Designing a nanobody against a Paenibacillus phage tail terminator family protein

The target is a phage tail terminator family protein from Paenibacillus, or possibly one domain of it. Every structure and every effect on binding described here comes from computation, not measurement.

Target sequence: MVVINDVKDSVVSTIATTFPTIEVYDERMEQGFNEPCFFVLMFPVAHTKQRDRRYIRSHSFDIHYFNNDNYTACHDMAEQLYSLMDLITMDGKLIRGEAMTHEIVDGVLHFNVRYDFHVLRERAPGDKMQNLYQEGRLK

Starting nanobody sequence: QVQLQESGGGLVQPGGSLRLSCAASGSITIFDGMGWYRQPPGKQREWVATITLNGFINYADSVKGRFAISRDNAKNTVYLQMNDLKPEDTAVYYCNARRRSRSSWGQGTQVTVSS

The predicted pose of the binder on its target:
């Protein structure tokens, strides 16, 4: 079963593996970080009901890249992240990045990407579903 | 645990070429990325090149344009083609494979560039 931290770890690992000389932080630090660096911030996981017991779990990330307010470096990094984050590996499976955007604010790159998973929620104990039209479609 | 074994090192003259291979004992598609590091004599290990599972490639500035990393998933092998070798490229070269926060390392292969 995929847990929230597995997706976050895979995003961090992809970045750290690709740019091994650039520090990657996954939580805010008050001070004492060196540039260039990445911060990988995860938004609250969205859990969107589709039909019956089917849900989409959406894992959205804001990847910050700091490089001494160097706009050229930020533009170059954005192009690399669009290519890199489009398809990443989690436990030997490929997951596709969606809704990728970026902006540069005060010399800092903000790159956004989302990874969605389809999940099936188990029935609560004691619940019994009749062979309804919708249940037959779940298979 | 997947084991990594490097080969292809040796003695070469400046300007020469070598091709390193890193053979894995299992599927390399479980890794987020694979790459090469090197440890020059008396220095700390330094990054050389990375290739991700989806084929994204990155190089250290010191080797860009001279070295080429590639991967063959069917053979579970990663390669480093080293061209225009210089004395500064003398080092033990290590294969690395990363899955999340864990790294696997080979035992290394010696490359010596000498007149």
């Amino acid at each position: 079963m995929v847990v929230i931290n597995d997706v976050k770890d895979s995003v961090v690992s992809t970045i750290a593996t690709t740019f091994p000389t650039i520090e990657v932080y996954d939580e805010r630090m008050e001070q004492g970080f060196n540039e260039p660096c990445f911060f990988v911030l995860m938004f609250p996981v969205a859990h969107t009901k589709q039909r019956d017991r089917r849900y989409i779990r959406s894992h959205s990330f804001d990847i910050h890249y700091f490089n001494n307010d160097n706009y050229t470096a930020c533009h170059d990094m954005a192009e690399q992240l669009y290519s890199l984050m489009d398809l990443i590996t989690m436990d030997g499976k490929l997951i596709r990045g969606e809704a990728m955007t970026h902006e540069i604010v005060d010399g800092v790159l903000h790159f956004n990407v989302r990874y969605d998973f389809h999940v099936l929620r188990e029935r609560a104990p004691g619940d019994k579903m009749q062979n309804l039209y919708q249940e037959g479609r779940l298979k | 645990q997947v084991q990594l074994q490097e080969s292809g090192g040796g003695l070469v003259q400046p300007g020469g070429s070598l091709r390193l291979s890193c053979a894995a004992s299992g599927s390399i598609t479980i890794f987020d990325g694979m790459g090469w590091y090197r440890q020059p004599p008396g220095k700390q290990r330094e990054w050389v090149a990375t290739i991700t599972l989806n084929g994204f490639i990155n190089y250290a500035d010191s080797v860009k344009g001279r070295f080429a990393i590639s991967r063959d998933n069917a053979k579970n092998t990663v390669y480093l083609q080293m061209n225009d070798l210089k004395p500064e490229d003398t080092a033990v070269y290590y294969c690395n494979a990363r899955r999340r926060s864990r790294s696997s390392w080979g035992q290394g292969t010696q490359v010596t560039v000498s007149s």

Residues are numbered sequentially along each chain, not by an antibody scheme. The starting design sits across the target helix carrying Ser13, Thr17 and Thr18. In the binder's CDR2 loop, Thr50, Asn54 and Asn58 hydrogen-bond to the target backbone, Phe56 lies between two helices, and Leu53 rests on neighbouring strands. Binder Asp32 in CDR1 and Arg98 in CDR3 hydrogen-bond to target Ser13. Further along CDR3, Arg99 and Arg100 pair with target aspartates, while framework Trp47 leans on target Pro20.

1. Against the baseline, the best design so far, the F56V mutant loses heavily on predicted affinity. In CDR2, Phe56 nestles among target Thr18, Gln80, Ser83 and Leu84, whereas with valine the binder cannot be placed reliably. Valine is hydrophobic too, but it is probably too short to bridge the two helices.

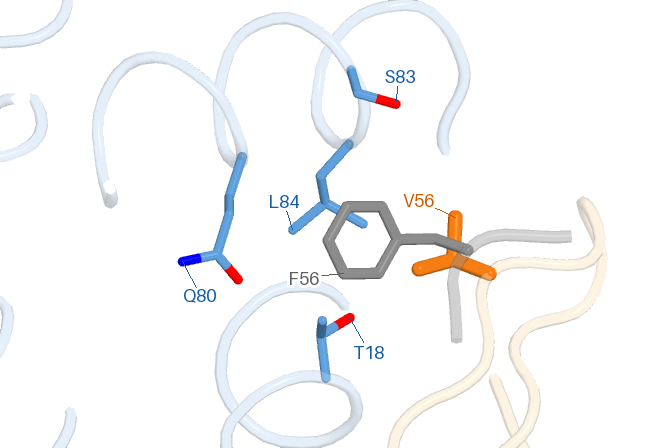
F56V is shown with the old side chain in gray, the new one in orange, and target Thr18, Gln80, Ser83 and Leu84 in blue. The close-ups each come from a single predicted structure, whose polar contacts are dashed; the discussion ignores those that don't recur across predictions.

2. Here's the takeaway for N54E: predicted binding deteriorates. Asn54 in CDR2 touches target Leu87 and hydrogen-bonds to its backbone. Glutamate instead meets target Ile88 and bonds to the backbone and side chain of Thr89. Binder Trp47 gains target Thr21, but Thr50 loses its backbone bond, and Leu53 and Phe56 let go of target Leu94 and Gln80, respectively. The longer side chain seems to find new partners at the expense of its own loop.

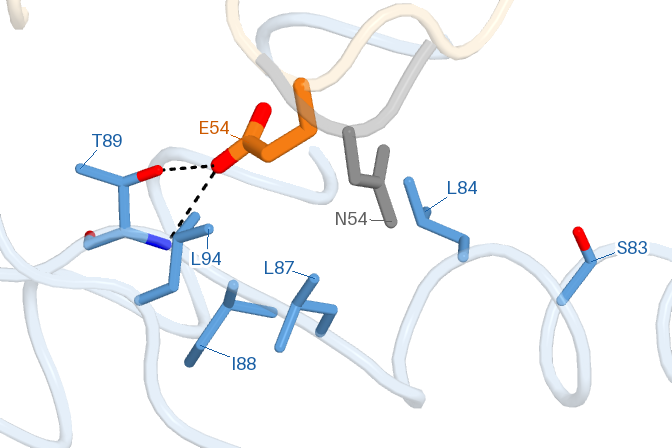
N54E is shown beside target Leu87, Ile88, Thr89 and Leu94.

3. After L53Q/R100K, the modelled interface is plausibly more stable, and this mutant becomes the baseline. In CDR2, Leu53 lies against target Thr89 and Leu94; glutamine keeps only Thr89 but adds a hydrogen bond to it. In CDR3, Lys100 retains the bond from its backbone to target Ser13, while giving up arginine's packing against Asp6 and Asp9 and salt bridges to Asp6 and Asp91. Binder Trp47 gains target Thr21, Phe56 loses target Gln80, and Arg99 loses its bridge to target Asp91. These contacts do not readily explain the gain, and neither change can be credited alone.

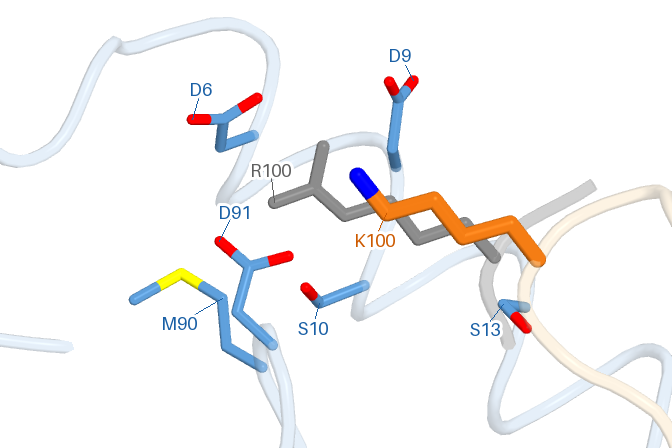
R100K is shown with target Asp6, Asp9, Ser13 and Asp91.

4. Against the baseline, T50H loses by a wide margin on predicted affinity. Thr50 in CDR2 sits against target Thr17 and hydrogen-bonds to its backbone. The mutant has no dependable binding position, which suggests that a histidine ring cannot fit where the small hydroxyl side chain approaches the helix.

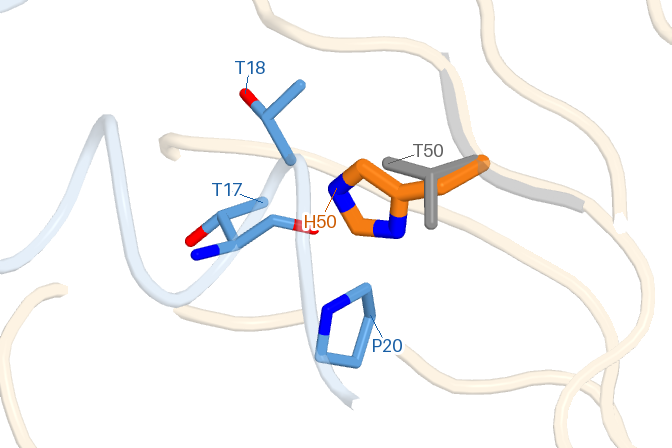
T50H is overlaid on the baseline pose near target Thr17, Thr18 and Pro20.

5. The takeaway for R98P is that computed binding deteriorates sharply. Arg98 in CDR3 rests against target Thr17, and with proline the docking becomes uncertain. Proline removes a long side chain and restricts the backbone, so lost packing and a distorted loop are both possible causes.

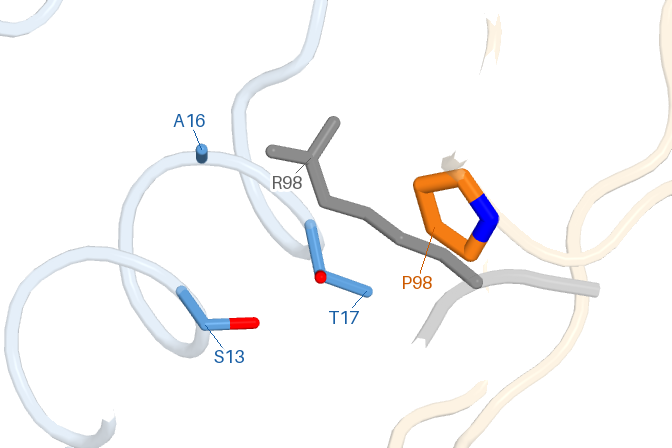
R98P is overlaid on the baseline pose beside target Ser13, Ala16 and Thr17.

6. The modelled interface after K100L is plausibly more stable, and the change is carried forward. Lys100 in CDR3 offers only its backbone bond to target Ser13. Leucine keeps this and adds packing against target Asp9, while binder Phe56 regains target Gln80 and Arg99 recovers its salt bridge to target Asp91. Despite the acidic surroundings, fit may matter more here than positive charge.

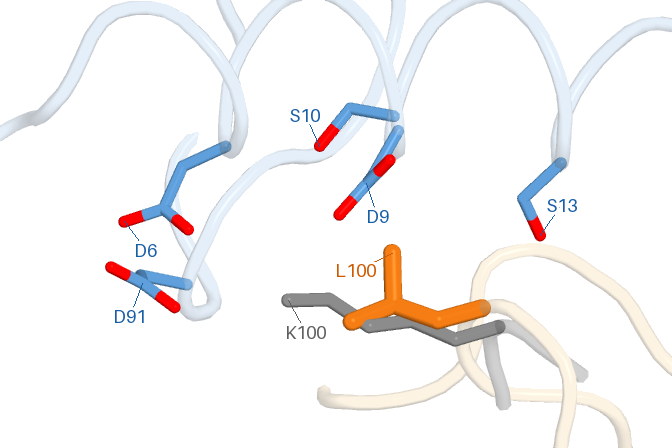
K100L is shown among target Asp6, Asp9, Ser13 and Asp91.

7. Against the new baseline, F56L/N58S loses badly on predicted affinity. Both changes fall in CDR2, where Phe56 spans the two target helices and Asn58 bonds to the backbone of target Thr18. No convincing complex emerges for the mutant. Both replacements are smaller and may fall short of their partners, though their effects cannot be separated.

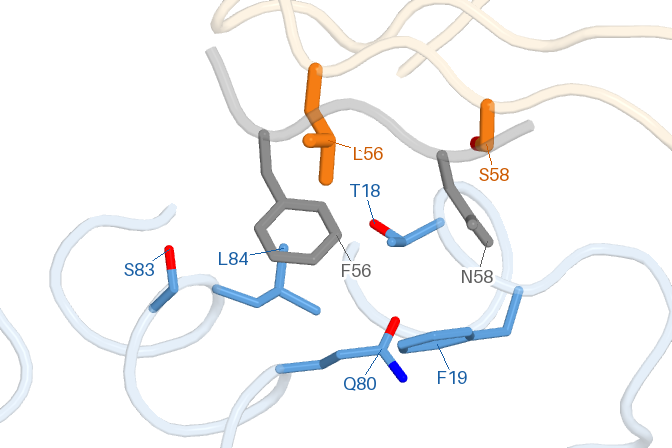
F56L/N58S is shown with target Thr18, Phe19, Gln80, Ser83 and Leu84.

8. For F56P, the takeaway is that predicted binding deteriorates severely. The ring that contacts target Thr18, Gln80, Ser83 and Leu84 is gone, and the binder's placement is unresolved. Proline may also bend CDR2, but the similar result with valine points to a shared cause, the loss of a broad aromatic surface.

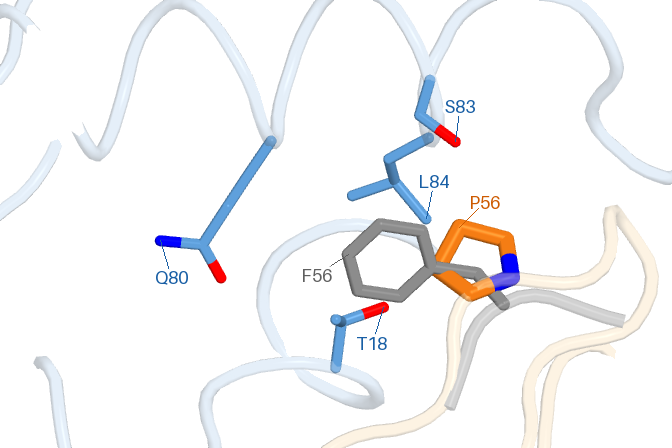
F56P is overlaid on the baseline pose among target Thr18, Gln80, Ser83 and Leu84.

9. After D32S/N54Y, the modelled interface is plausibly far less stable. In the baseline, CDR1 Asp32 hydrogen-bonds to target Ser13, and CDR2 Asn54 to the backbone of target Leu84 and Leu87. The mutant's arrangement is too uncertain to assign contacts. Serine may not reach far enough, or tyrosine may be too bulky for a site that suits a compact amide.

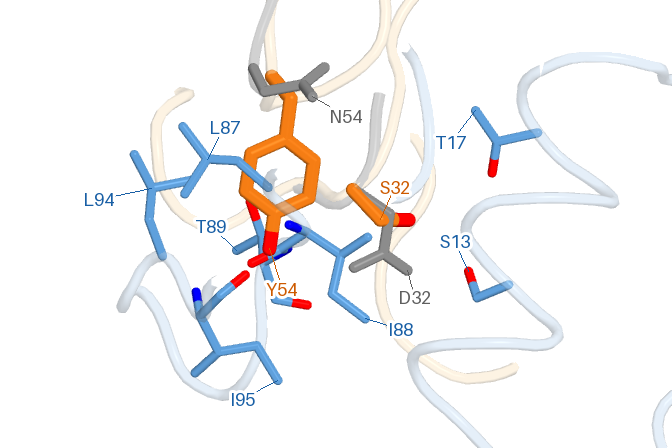
D32S/N54Y is overlaid on the baseline pose near target Ser13, Leu87, Ile88 and Thr89.

10. Against the baseline, G33A/L100F loses substantially on computed affinity. Gly33 in CDR1 only grazes target Thr17, while Leu100 in CDR3 contacts target Asp9 and Ser13. Enlarging both leaves no trustworthy docking. Crowding at either site could be responsible, so this pair does not show whether phenylalanine alone is tolerated.

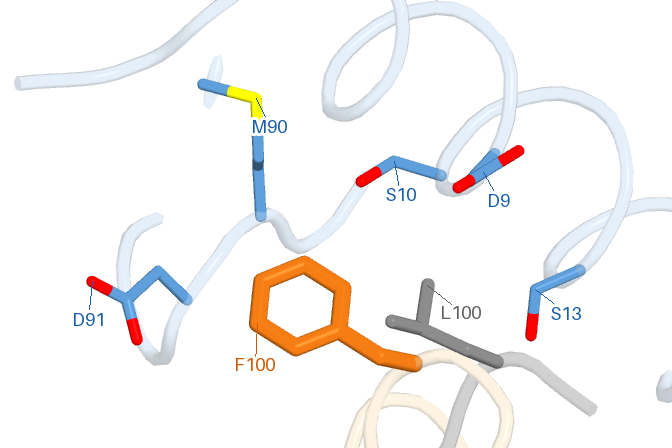
L100F is shown beside target Asp9, Ser10, Ser13, Met90 and Asp91.

11. Here's the takeaway for T52H: predicted binding improves, and the mutant becomes the baseline. Thr52 in CDR2 touches target Thr18. Histidine instead hydrogen-bonds to target Thr14 and packs against both Thr14 and Leu84, while binder Asp32 gains a bond to target Thr89. A ring with polar nitrogens appears well suited to a spot bordered by a hydroxyl group and a hydrophobic side chain.

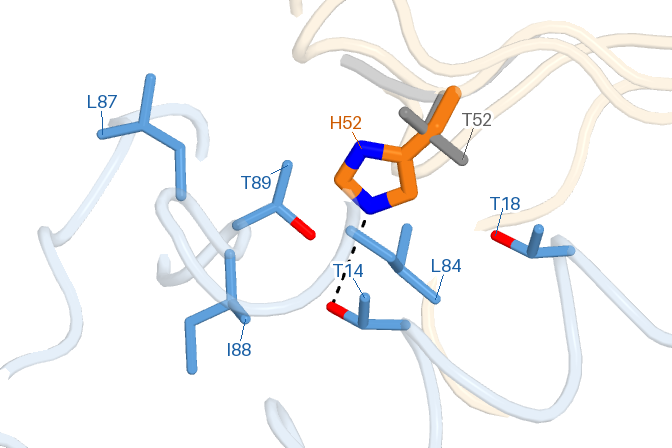
T52H is shown with target Thr14, Thr18, Leu84 and Thr89.

12. The modelled interface after I30R is plausibly about as stable as before, so the baseline keeps isoleucine. Ile30 in CDR1 has no consistent contact with the target, and arginine only brushes target Gly92. This position probably lies too far out for the added charge to matter.

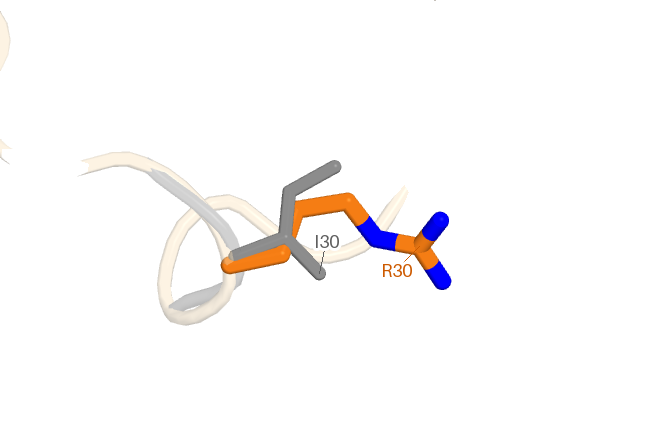
I30R is shown with no target residue near enough to draw.

13. Against the baseline, G33L loses heavily on predicted affinity. Gly33 in CDR1 makes only glancing contact with target Thr17, yet with leucine the binder finds no clear seat. Glycine may be valuable for the room it leaves or the backbone shape it allows. Either reading also fits the earlier mutant containing G33A.

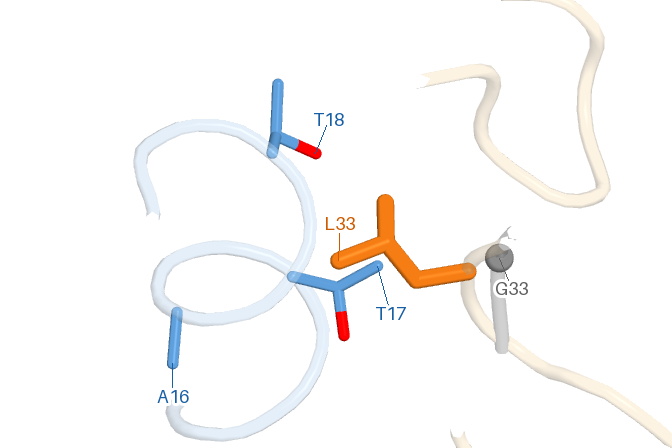
G33L is overlaid on the baseline pose beside target Ala16, Thr17 and Thr18.

14. The takeaway for D32H/Q53W is that computed binding deteriorates greatly. CDR1 Asp32 now bonds to target Ser13 and Thr89, and CDR2 Gln53 lies against target Thr89 and Leu94. With rings at both positions, no reliable complex is predicted. Disrupted hydrogen bonding or crowding around target Thr89 could explain this, but neither change is isolated.

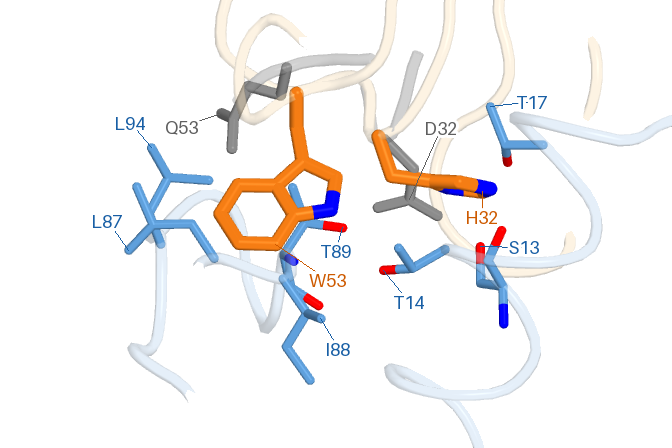
D32H/Q53W is overlaid on the baseline pose near target Ser13, Thr89 and Leu94.

15. After T50E/N58H, the modelled interface is plausibly much less stable. In CDR2, Thr50 and Asn58 bond to the backbone of target Thr17 and Thr18, respectively, and Asn58 also touches target Phe19. The mutant cannot be positioned with confidence. As with T50H, a larger residue at position 50 may not fit, although the second change could contribute.

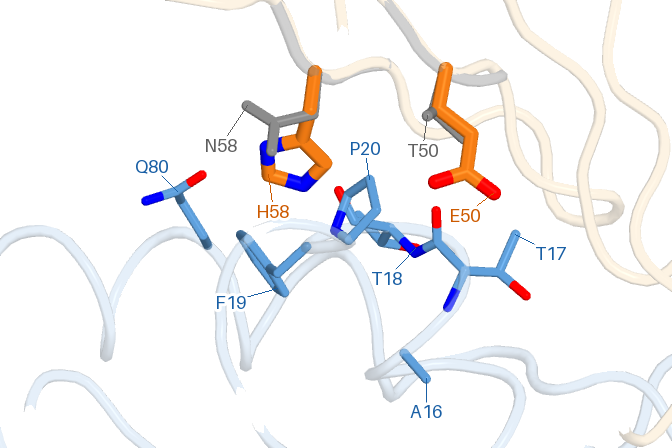
T50E/N58H is overlaid on the baseline pose with target Thr17, Thr18, Phe19 and Pro20.

The best design overall is mutant 11, which carries T52H/L53Q/R100L relative to the start. It is predicted to bind far better than the starting design, and its interface is modelled with confidence.

Final nanobody sequence: QVQLQESGGGLVQPGGSLRLSCAASGSITIFDGMGWYRQPPGKQREWVATIHQNGFINYADSVKGRFAISRDNAKNTVYLQMNDLKPEDTAVYYCNARRLSRSSWGQGTQVTVSS

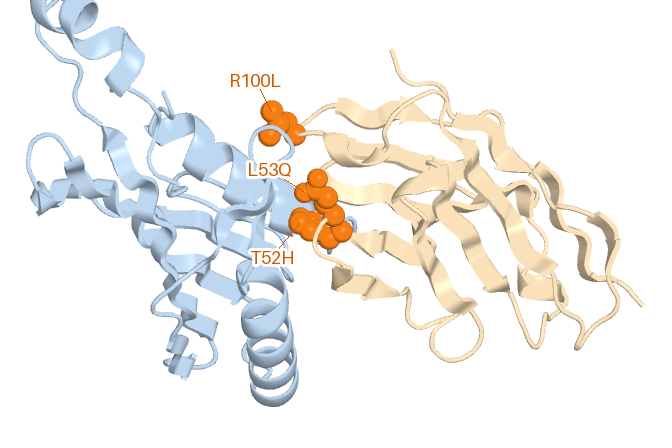
The whole final complex is shown with the target in pale blue, the binder in pale orange, and the side chains changed by T52H/L53Q/R100L as orange spheres.

For this target, the predictions favor a binder whose CDR2 carries most of the interface. They prefer aromatic Phe56 between the target helices and a polar ring, His52, against target Thr14 and Leu84. Around these, compact polar side chains at binder Thr50, Asn54 and Asn58 bond to the target backbone. Binder Asp32 links target Ser13 and Thr89, and Gln53 covers the strands, though positions 32, 53 and 58 are changed only in pairs. In CDR3, the predictions favor keeping Arg98 against the helix and choosing leucine over lysine at position 100, even beside target aspartates. They argue against shrinking binder Phe56, enlarging Gly33 or Thr50, placing glutamate at position 54, or putting proline at position 98.